# Substitutions in a nanobody against a bacterial carrier domain-containing protein

The target is a bacterial carrier domain-containing protein, or possibly one domain of it: MNLTEQVLHVLDNALSLQGRATAFDRDTPLLGSLPELDSMAVLAVITGLENHFAITFSDDELHGAVFATVGSLCDLVEQSLARQAS

The starting nanobody, numbered sequentially rather than by an antibody scheme: EVQLVESGGGLVQPGGSLRLSCAASGFTVGNYFMYWVRQAPGKGLEWVSEIFPGTNITKYPQSVRGRFTISRDNAKNTLYLQMNSLRPEDTAVYYCAKATFYGSSIEEMFASGVRGQGTLVTVSS

In silico complex, binder last:
Amino acid sequence: MNLTEQVLHVLDNALSLQGRATAFDRDTPLLGSLPELDSMAVLAVITGLENHFAITFSDDELHGAVFATVGSLCDLVEQSLARQAS
Amino acid sequence: EVQLVESGGGLVQPGGSLRLSCAASGFTVGNYFMYWVRQAPGKGLEWVSEIFPGTNITKYPQSVRGRFTISRDNAKNTLYLQMNSLRPEDTAVYYCAKATFYGSSIEEMFASGVRGQGTLVTVSS
């Protein structure tokens, strides 16, 4: 699975989308388009991503713009993975 | 420094209204999930409202839906809670908070996050 597919799998599970995330892509809007994505849902997504990718996000990284699209969320994951490889 | 300061609490009769304010400094309220919780005497925390960053999407539990309205004034960097049709069971200390994504519950997120000192609302005859 590529990075985007892995992120979508985490989203599907964390938000209980029942497979709906398989139709998403990098341009799919999240915040404002998925009313399910409230603060507790975001916590579940972040926890899911941290566990899946074995990474930790700082609070400074976790503002609303990061959740604008699937693509912005993927970029966050990539940036964190790059930091850990260094 | 990051601060939140609540105000607007007081004594009100059942059926009355109050508007709570939460003045923020050190961050922009529009960029974050912001929420209100309350704690009645001898009880745990109860989430009562949330507003999404960058949008007008709001959420409420059934206990307050139709009576409470969260809003935000980005120019004043201030969060509001309009409380209508108040009942004695609404008596509590009310806190505003900026969401941080730590822990597994609202209690843990609130305890680890940025929050105000609280403002007391007493609803009594």

All structures and outcomes here are computed predictions, untested by experiment.

Trial 1. What Phe52→Pro and Tyr102→Glu produce is weaker predicted binding. In the starting binder, Phe52 of CDR2 lies against target Leu31, Leu37 and Asp38, while Tyr102 of CDR3 only grazes target Leu43. Losing the broad ring at 52 may be the cost, but the variant cannot be placed reliably enough to tell. The starting sequence remains the working design.

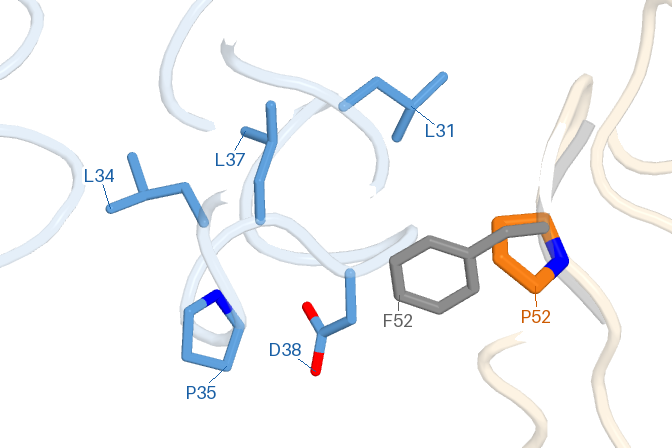
Phe52→Pro, with the old side chain gray, the new one orange and target residues, including Leu31, Leu37 and Asp38, blue. The close-ups each come from a single predicted structure, whose polar contacts are dashed; only those that persist from model to model count as bonds in the text.

Trial 2. CDR3 is changed by Tyr102→Trp and Met109→Trp, and what follows is impaired binding in the model. Both original side chains sit at the fringe, Tyr102 by target Leu43 and Met109 by target Ser39 and Met40. Two indoles may be too bulky there, though no dependable pose emerges to show a clash. Neither is kept.

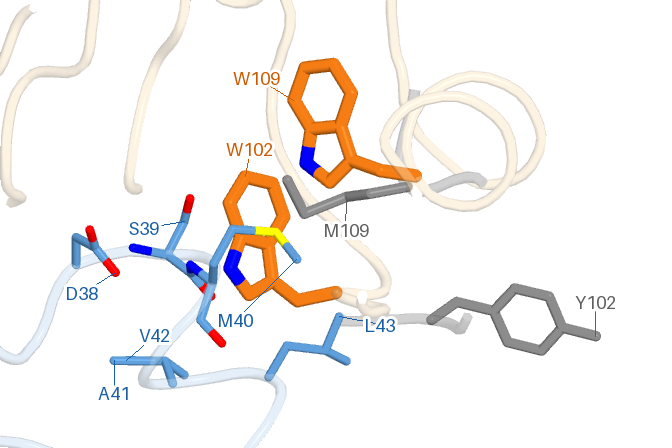
Tyr102→Trp and Met109→Trp, laid onto the earlier design's pose beside target residues Asp38 to Leu43.

Trial 3. If Gly103→Ser and Ile106→Val are applied, binding is expected to go down. These CDR3 positions originally just brush target Leu43 and Met40, respectively. Such light contacts do not explain the loss, and the variant's placement is uncertain. The working design stands.

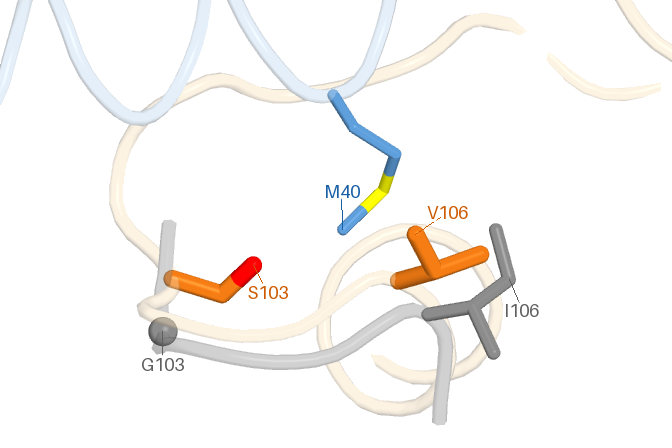
Gly103→Ser and Ile106→Val, with target Met40.

Trial 4. As for Phe52→Tyr and Lys59→Asn in CDR2, the binder ends up with about the same predicted binding. Tyrosine still meets target Leu31 and Asp38, though not Leu37, and Asn59 gives up the lysine's salt bridge to target Asp38. That bridge seems dispensable, unless something compensates, such as the new contact between binder Phe101 and target Ile46. The pair is not adopted.

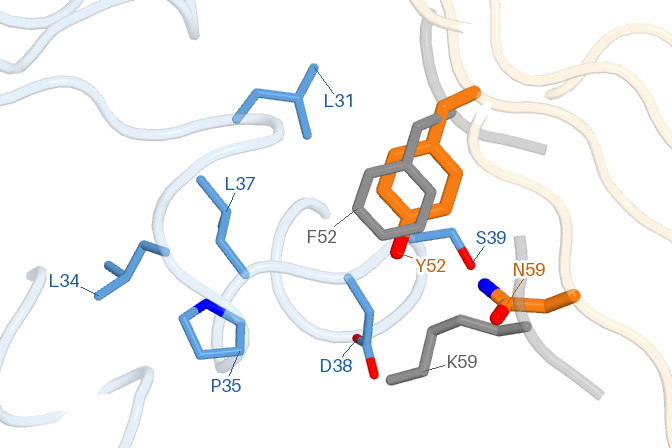
Phe52→Tyr and Lys59→Asn, with target Leu31, Leu37, Asp38 and Ser39.

Trial 5. What Phe52→Ile and Gly54→Leu produce is tighter modelled binding. Ile52 retains only the contact with target Asp38, but Leu54 reaches target Gly64 and Ala65, where glycine made no lasting contact. Such small residues leave room for a leucine to lie close, which may outweigh the lost ring. In CDR3, Phe101 also picks up target Ile46, and Met109 settles against target Met40. Both substitutions enter the working design.

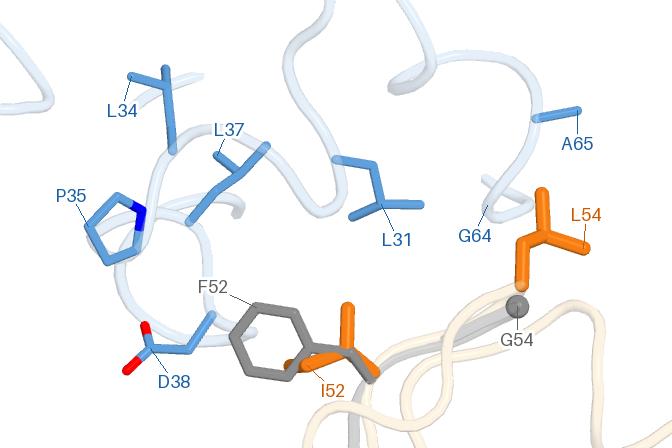
Phe52→Ile and Gly54→Leu, with target Leu31, Asp38, Gly64 and Ala65.

Trial 6. CDR3 is changed by Ile106→Arg and Phe110→Ile, and predicted binding is enhanced. Where isoleucine merely skimmed target Met40, Arg106 lies along it, forms a salt bridge with Asp38 and hydrogen-bonds to Ser39. A long aliphatic stem with a positive tip suits a methionine beside an acid. Binder Lys59 loses its own bridge to Asp38, while binder Tyr35 gains a hydrogen bond to Ser39. Position 110 has no stable contact either way, so arginine is the likelier contributor, although it is not tested alone. Both are carried forward.

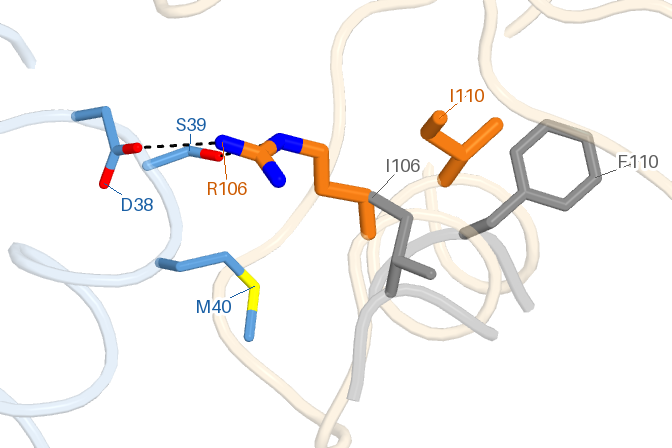
Ile106→Arg and Phe110→Ile, with target Asp38, Ser39 and Met40.

Trial 7. If Asn31→Asp in CDR1 and Ala99→Pro in CDR3 are applied, computed binding goes up. The contacts do not say why. Binder residue 31 keeps its backbone hydrogen bond to the backbone of target Gly64, and residue 99 has no steady partner before or after. Binder Phe101 even loses target Ile46, and Arg106 its hydrogen bond to target Ser39. Proline might stiffen the base of CDR3, but that is conjecture. Both join the working design.

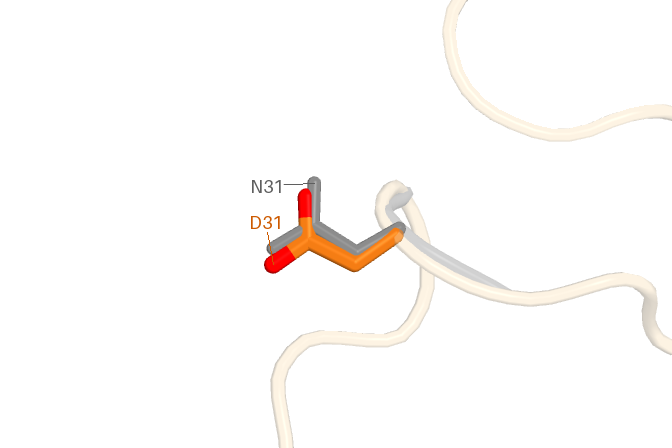
Asn31→Asp, with no target residue near enough to draw.

Trial 8. As for Leu54→Asn and Met109→Asn, the binder ends up binding worse in the prediction. Leu54 rested on target Gly64 and Met109 on target Leu43, and the asparagines hardly reach either. Polar amides are probably poor replacements for this nonpolar packing. The salt bridge from binder Arg106 to target Asp38 also disappears, and the pair is dropped.

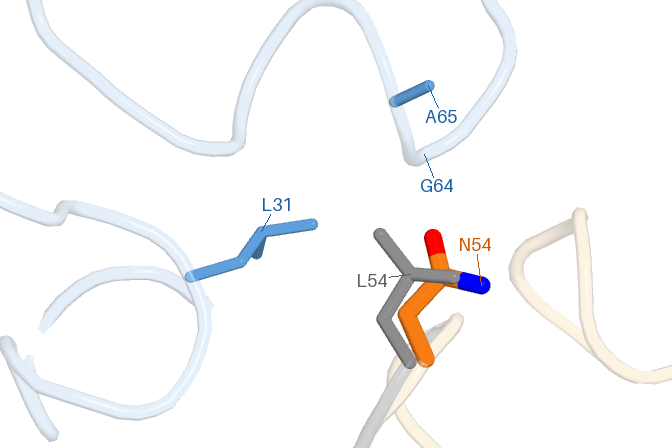
Leu54→Asn, with target Leu31, Gly64 and Ala65.

Trial 9. What Tyr32→Gly and Gly103→Asn produce is far weaker predicted binding. Tyr32 in CDR1 leans on target His63, and glycine leaves nothing to do so. Asn103, like the glycine before it, only grazes target Leu43. The missing ring is the visible loss, but CDR3 may also need glycine's backbone freedom at 103. The working design is unchanged.

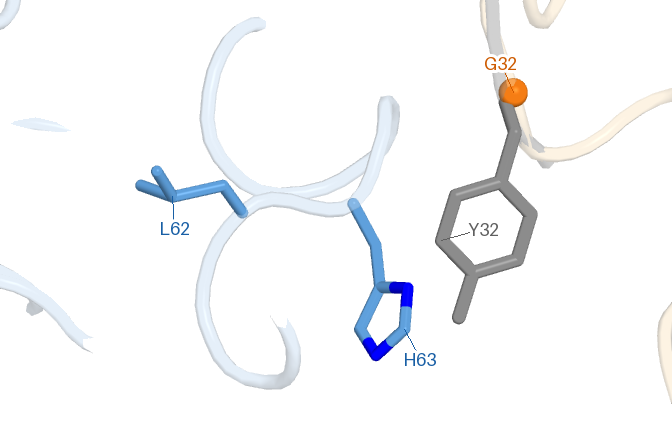
Tyr32→Gly, with target Leu62 and His63.

Trial 10. The binder is changed by Thr55→Asp and Tyr102→Leu, and a large impairment of modelled binding follows. Thr55 in CDR2 sat against target Leu31, whereas aspartate meets Gly32 instead, perhaps because a carboxylate is a poor neighbour for leucine. Leu102 loses the tyrosine's light touch on target Leu43, and binder Glu50 no longer nestles against target Ser39. Neither substitution is retained.

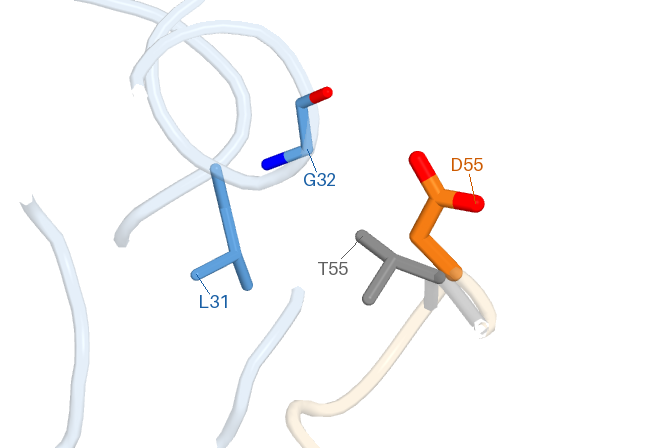
Thr55→Asp, with target Leu31 and Gly32.

Trial 11. If Glu50→Ser and Phe101→Ile are applied to the binder, binding is expected to fall steeply. Binder Glu50 hydrogen-bonds to both the backbone and side chain of target Ser39, despite the like charge of Asp38 nearby. Phe101 sits among target Ser39, Val42, Leu43 and Leu62. Serine is probably too short to replace the glutamate's bonds, but without a trustworthy pose this trial alone cannot apportion the loss. The variant is set aside.

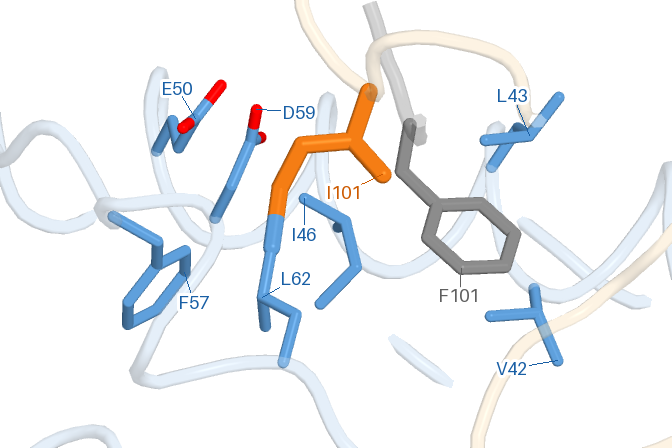
Phe101→Ile, with target Val42, Leu43, Ile46 and Leu62.

Trial 12. As for Phe101→Ile and Ser105→Met, predicted binding ends up about where it was. Ile101 keeps target Val42, Leu43 and Leu62 and trades Ser39 for Ile46, so this hydrophobic patch apparently does not demand a ring. Binder residue 105 stays at the edge of target Met40 and Leu43. Unless methionine is compensating, this points to Glu50→Ser as the main problem in the previous trial. The working design stays as it is.

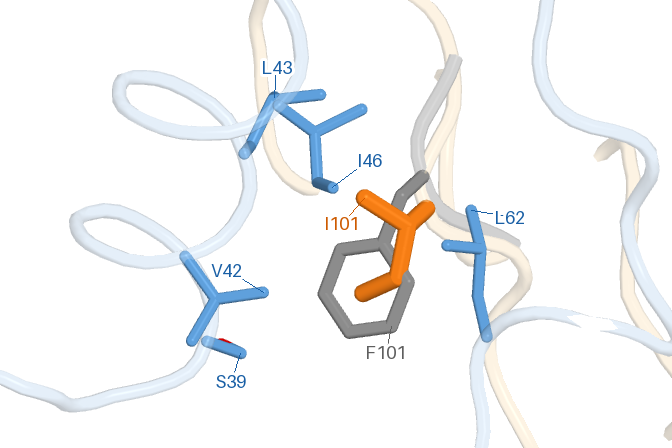
Phe101→Ile, with target Ser39, Val42, Leu43, Ile46 and Leu62.

Trial 13. What Ile52→Phe and Arg106→Leu produce is much weaker computed binding. The restored Phe52 regains target Leu31, but Leu106 cannot pair with target Asp38 and scarcely reaches Met40. Binder Tyr35 and Glu50 also lose their packing against target Ser39. Since phenylalanine served in the starting design, the lost arginine is the stronger suspect, though both may contribute. Neither is kept.

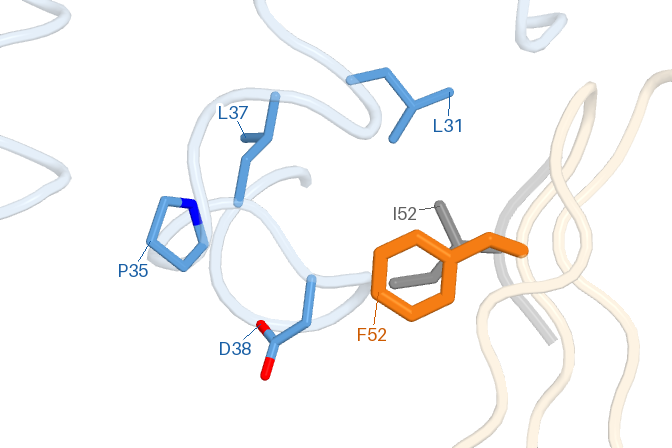
Ile52→Phe, with target Leu31, Pro35, Leu37 and Asp38.

Trial 14. The binder is changed by Tyr35→Leu and Gly103→Arg, and what follows is severely impaired binding in the model. Tyr35 both touches and hydrogen-bonds to target Ser39, while leucine, shorter and lacking a hydroxyl, makes only glancing contact. Arg103 still just brushes target Leu43, and binder Arg106 loses its bridge to target Asp38. Either substitution could be unsettling this polar network, and both are discarded.

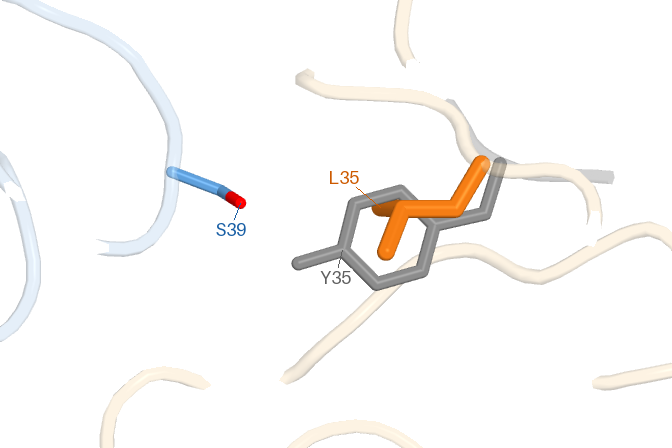
Tyr35→Leu, with target Ser39.

Trial 15. If Ile57→Leu and Phe101→Val are applied, predicted binding drops sharply. Ile57 in CDR2 covers target Gly32 and Pro35, a fit that different branching could spoil. Valine at 101 may be too small for the patch around target Val42 and Leu43, where isoleucine sufficed in trial 12. The modelled complex is too uncertain to check either idea, and the working design stands.

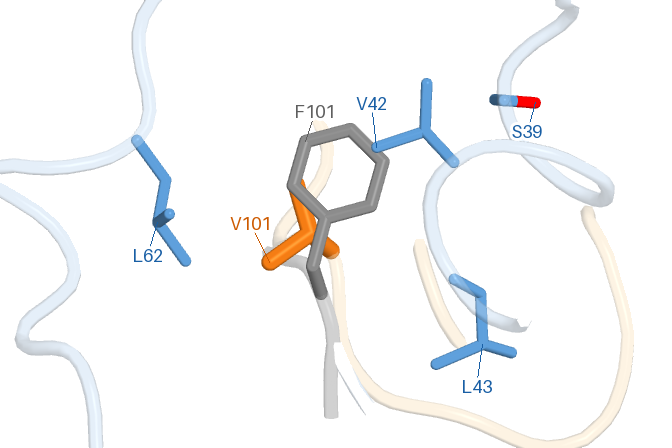
Phe101→Val, with target Ser39, Val42, Leu43 and Leu62.

Trial 16. As for Pro53→Met and Arg106→Pro, the binder ends up with far worse predicted binding. Pro53 rests on target Gly64 and may help shape CDR2. Proline at 106 has neither arginine's charge for target Asp38 nor its reach along Met40, and could distort CDR3. No reliable pose distinguishes these possibilities, and the pair is rejected.

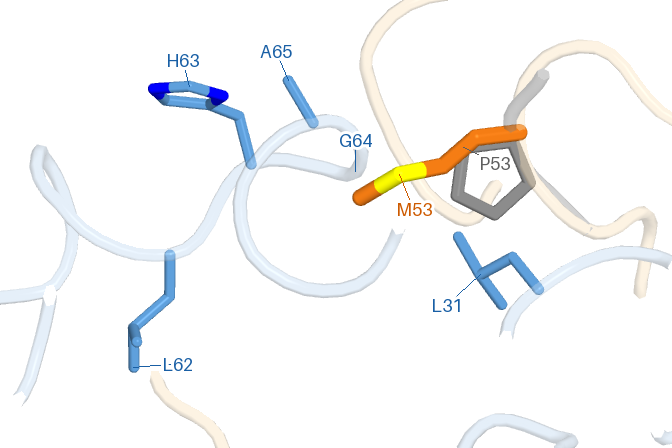
Pro53→Met, laid onto the earlier design's pose beside target Leu31, His63, Gly64 and Ala65.

The best design overall is the working design from trial 7, carrying Asn31→Asp, Phe52→Ile, Gly54→Leu, Ala99→Pro, Ile106→Arg and Phe110→Ile. Its interface is modelled with confidence, and it is predicted to bind far better than the start.

Its sequence: EVQLVESGGGLVQPGGSLRLSCAASGFTVGDYFMYWVRQAPGKGLEWVSEIIPLTNITKYPQSVRGRFTISRDNAKNTLYLQMNSLRPEDTAVYYCAKPTFYGSSREEMIASGVRGQGTLVTVSS

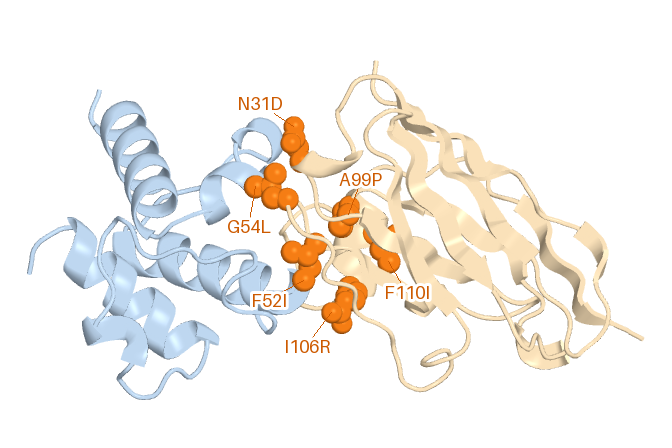
The final complex, with the target pale blue, the binder pale orange and side chains that differ from the start as orange spheres.

The predictions favor a binder that meets target Asp38, Ser39 and Met40 with a polar network: arginine at 106 for the acid and the methionine, and Glu50 and Tyr35 as hydrogen-bond partners for the serine. Next to this, target Val42, Leu43 and Leu62 call for a substantial hydrophobic side chain at binder position 101, either phenylalanine or isoleucine, with Met109 alongside.

Around that centre, the models favor uncharged packing from CDR2, with Pro53 and Leu54 on target Gly64, Thr55 on target Leu31, and Ile57 on target Gly32 and Pro35. CDR1 supplies the ring of Tyr32 against target His63 and a backbone hydrogen bond from residue 31 to target Gly64.

They disfavor shortening the side chains of the polar network, making the packing positions more polar, and putting tryptophans at both 102 and 109. Every variant replacing binder Gly103 or Tyr102 also fares worse, although these residues make little contact. Because all substitutions come in pairs, each single-position preference remains an inference.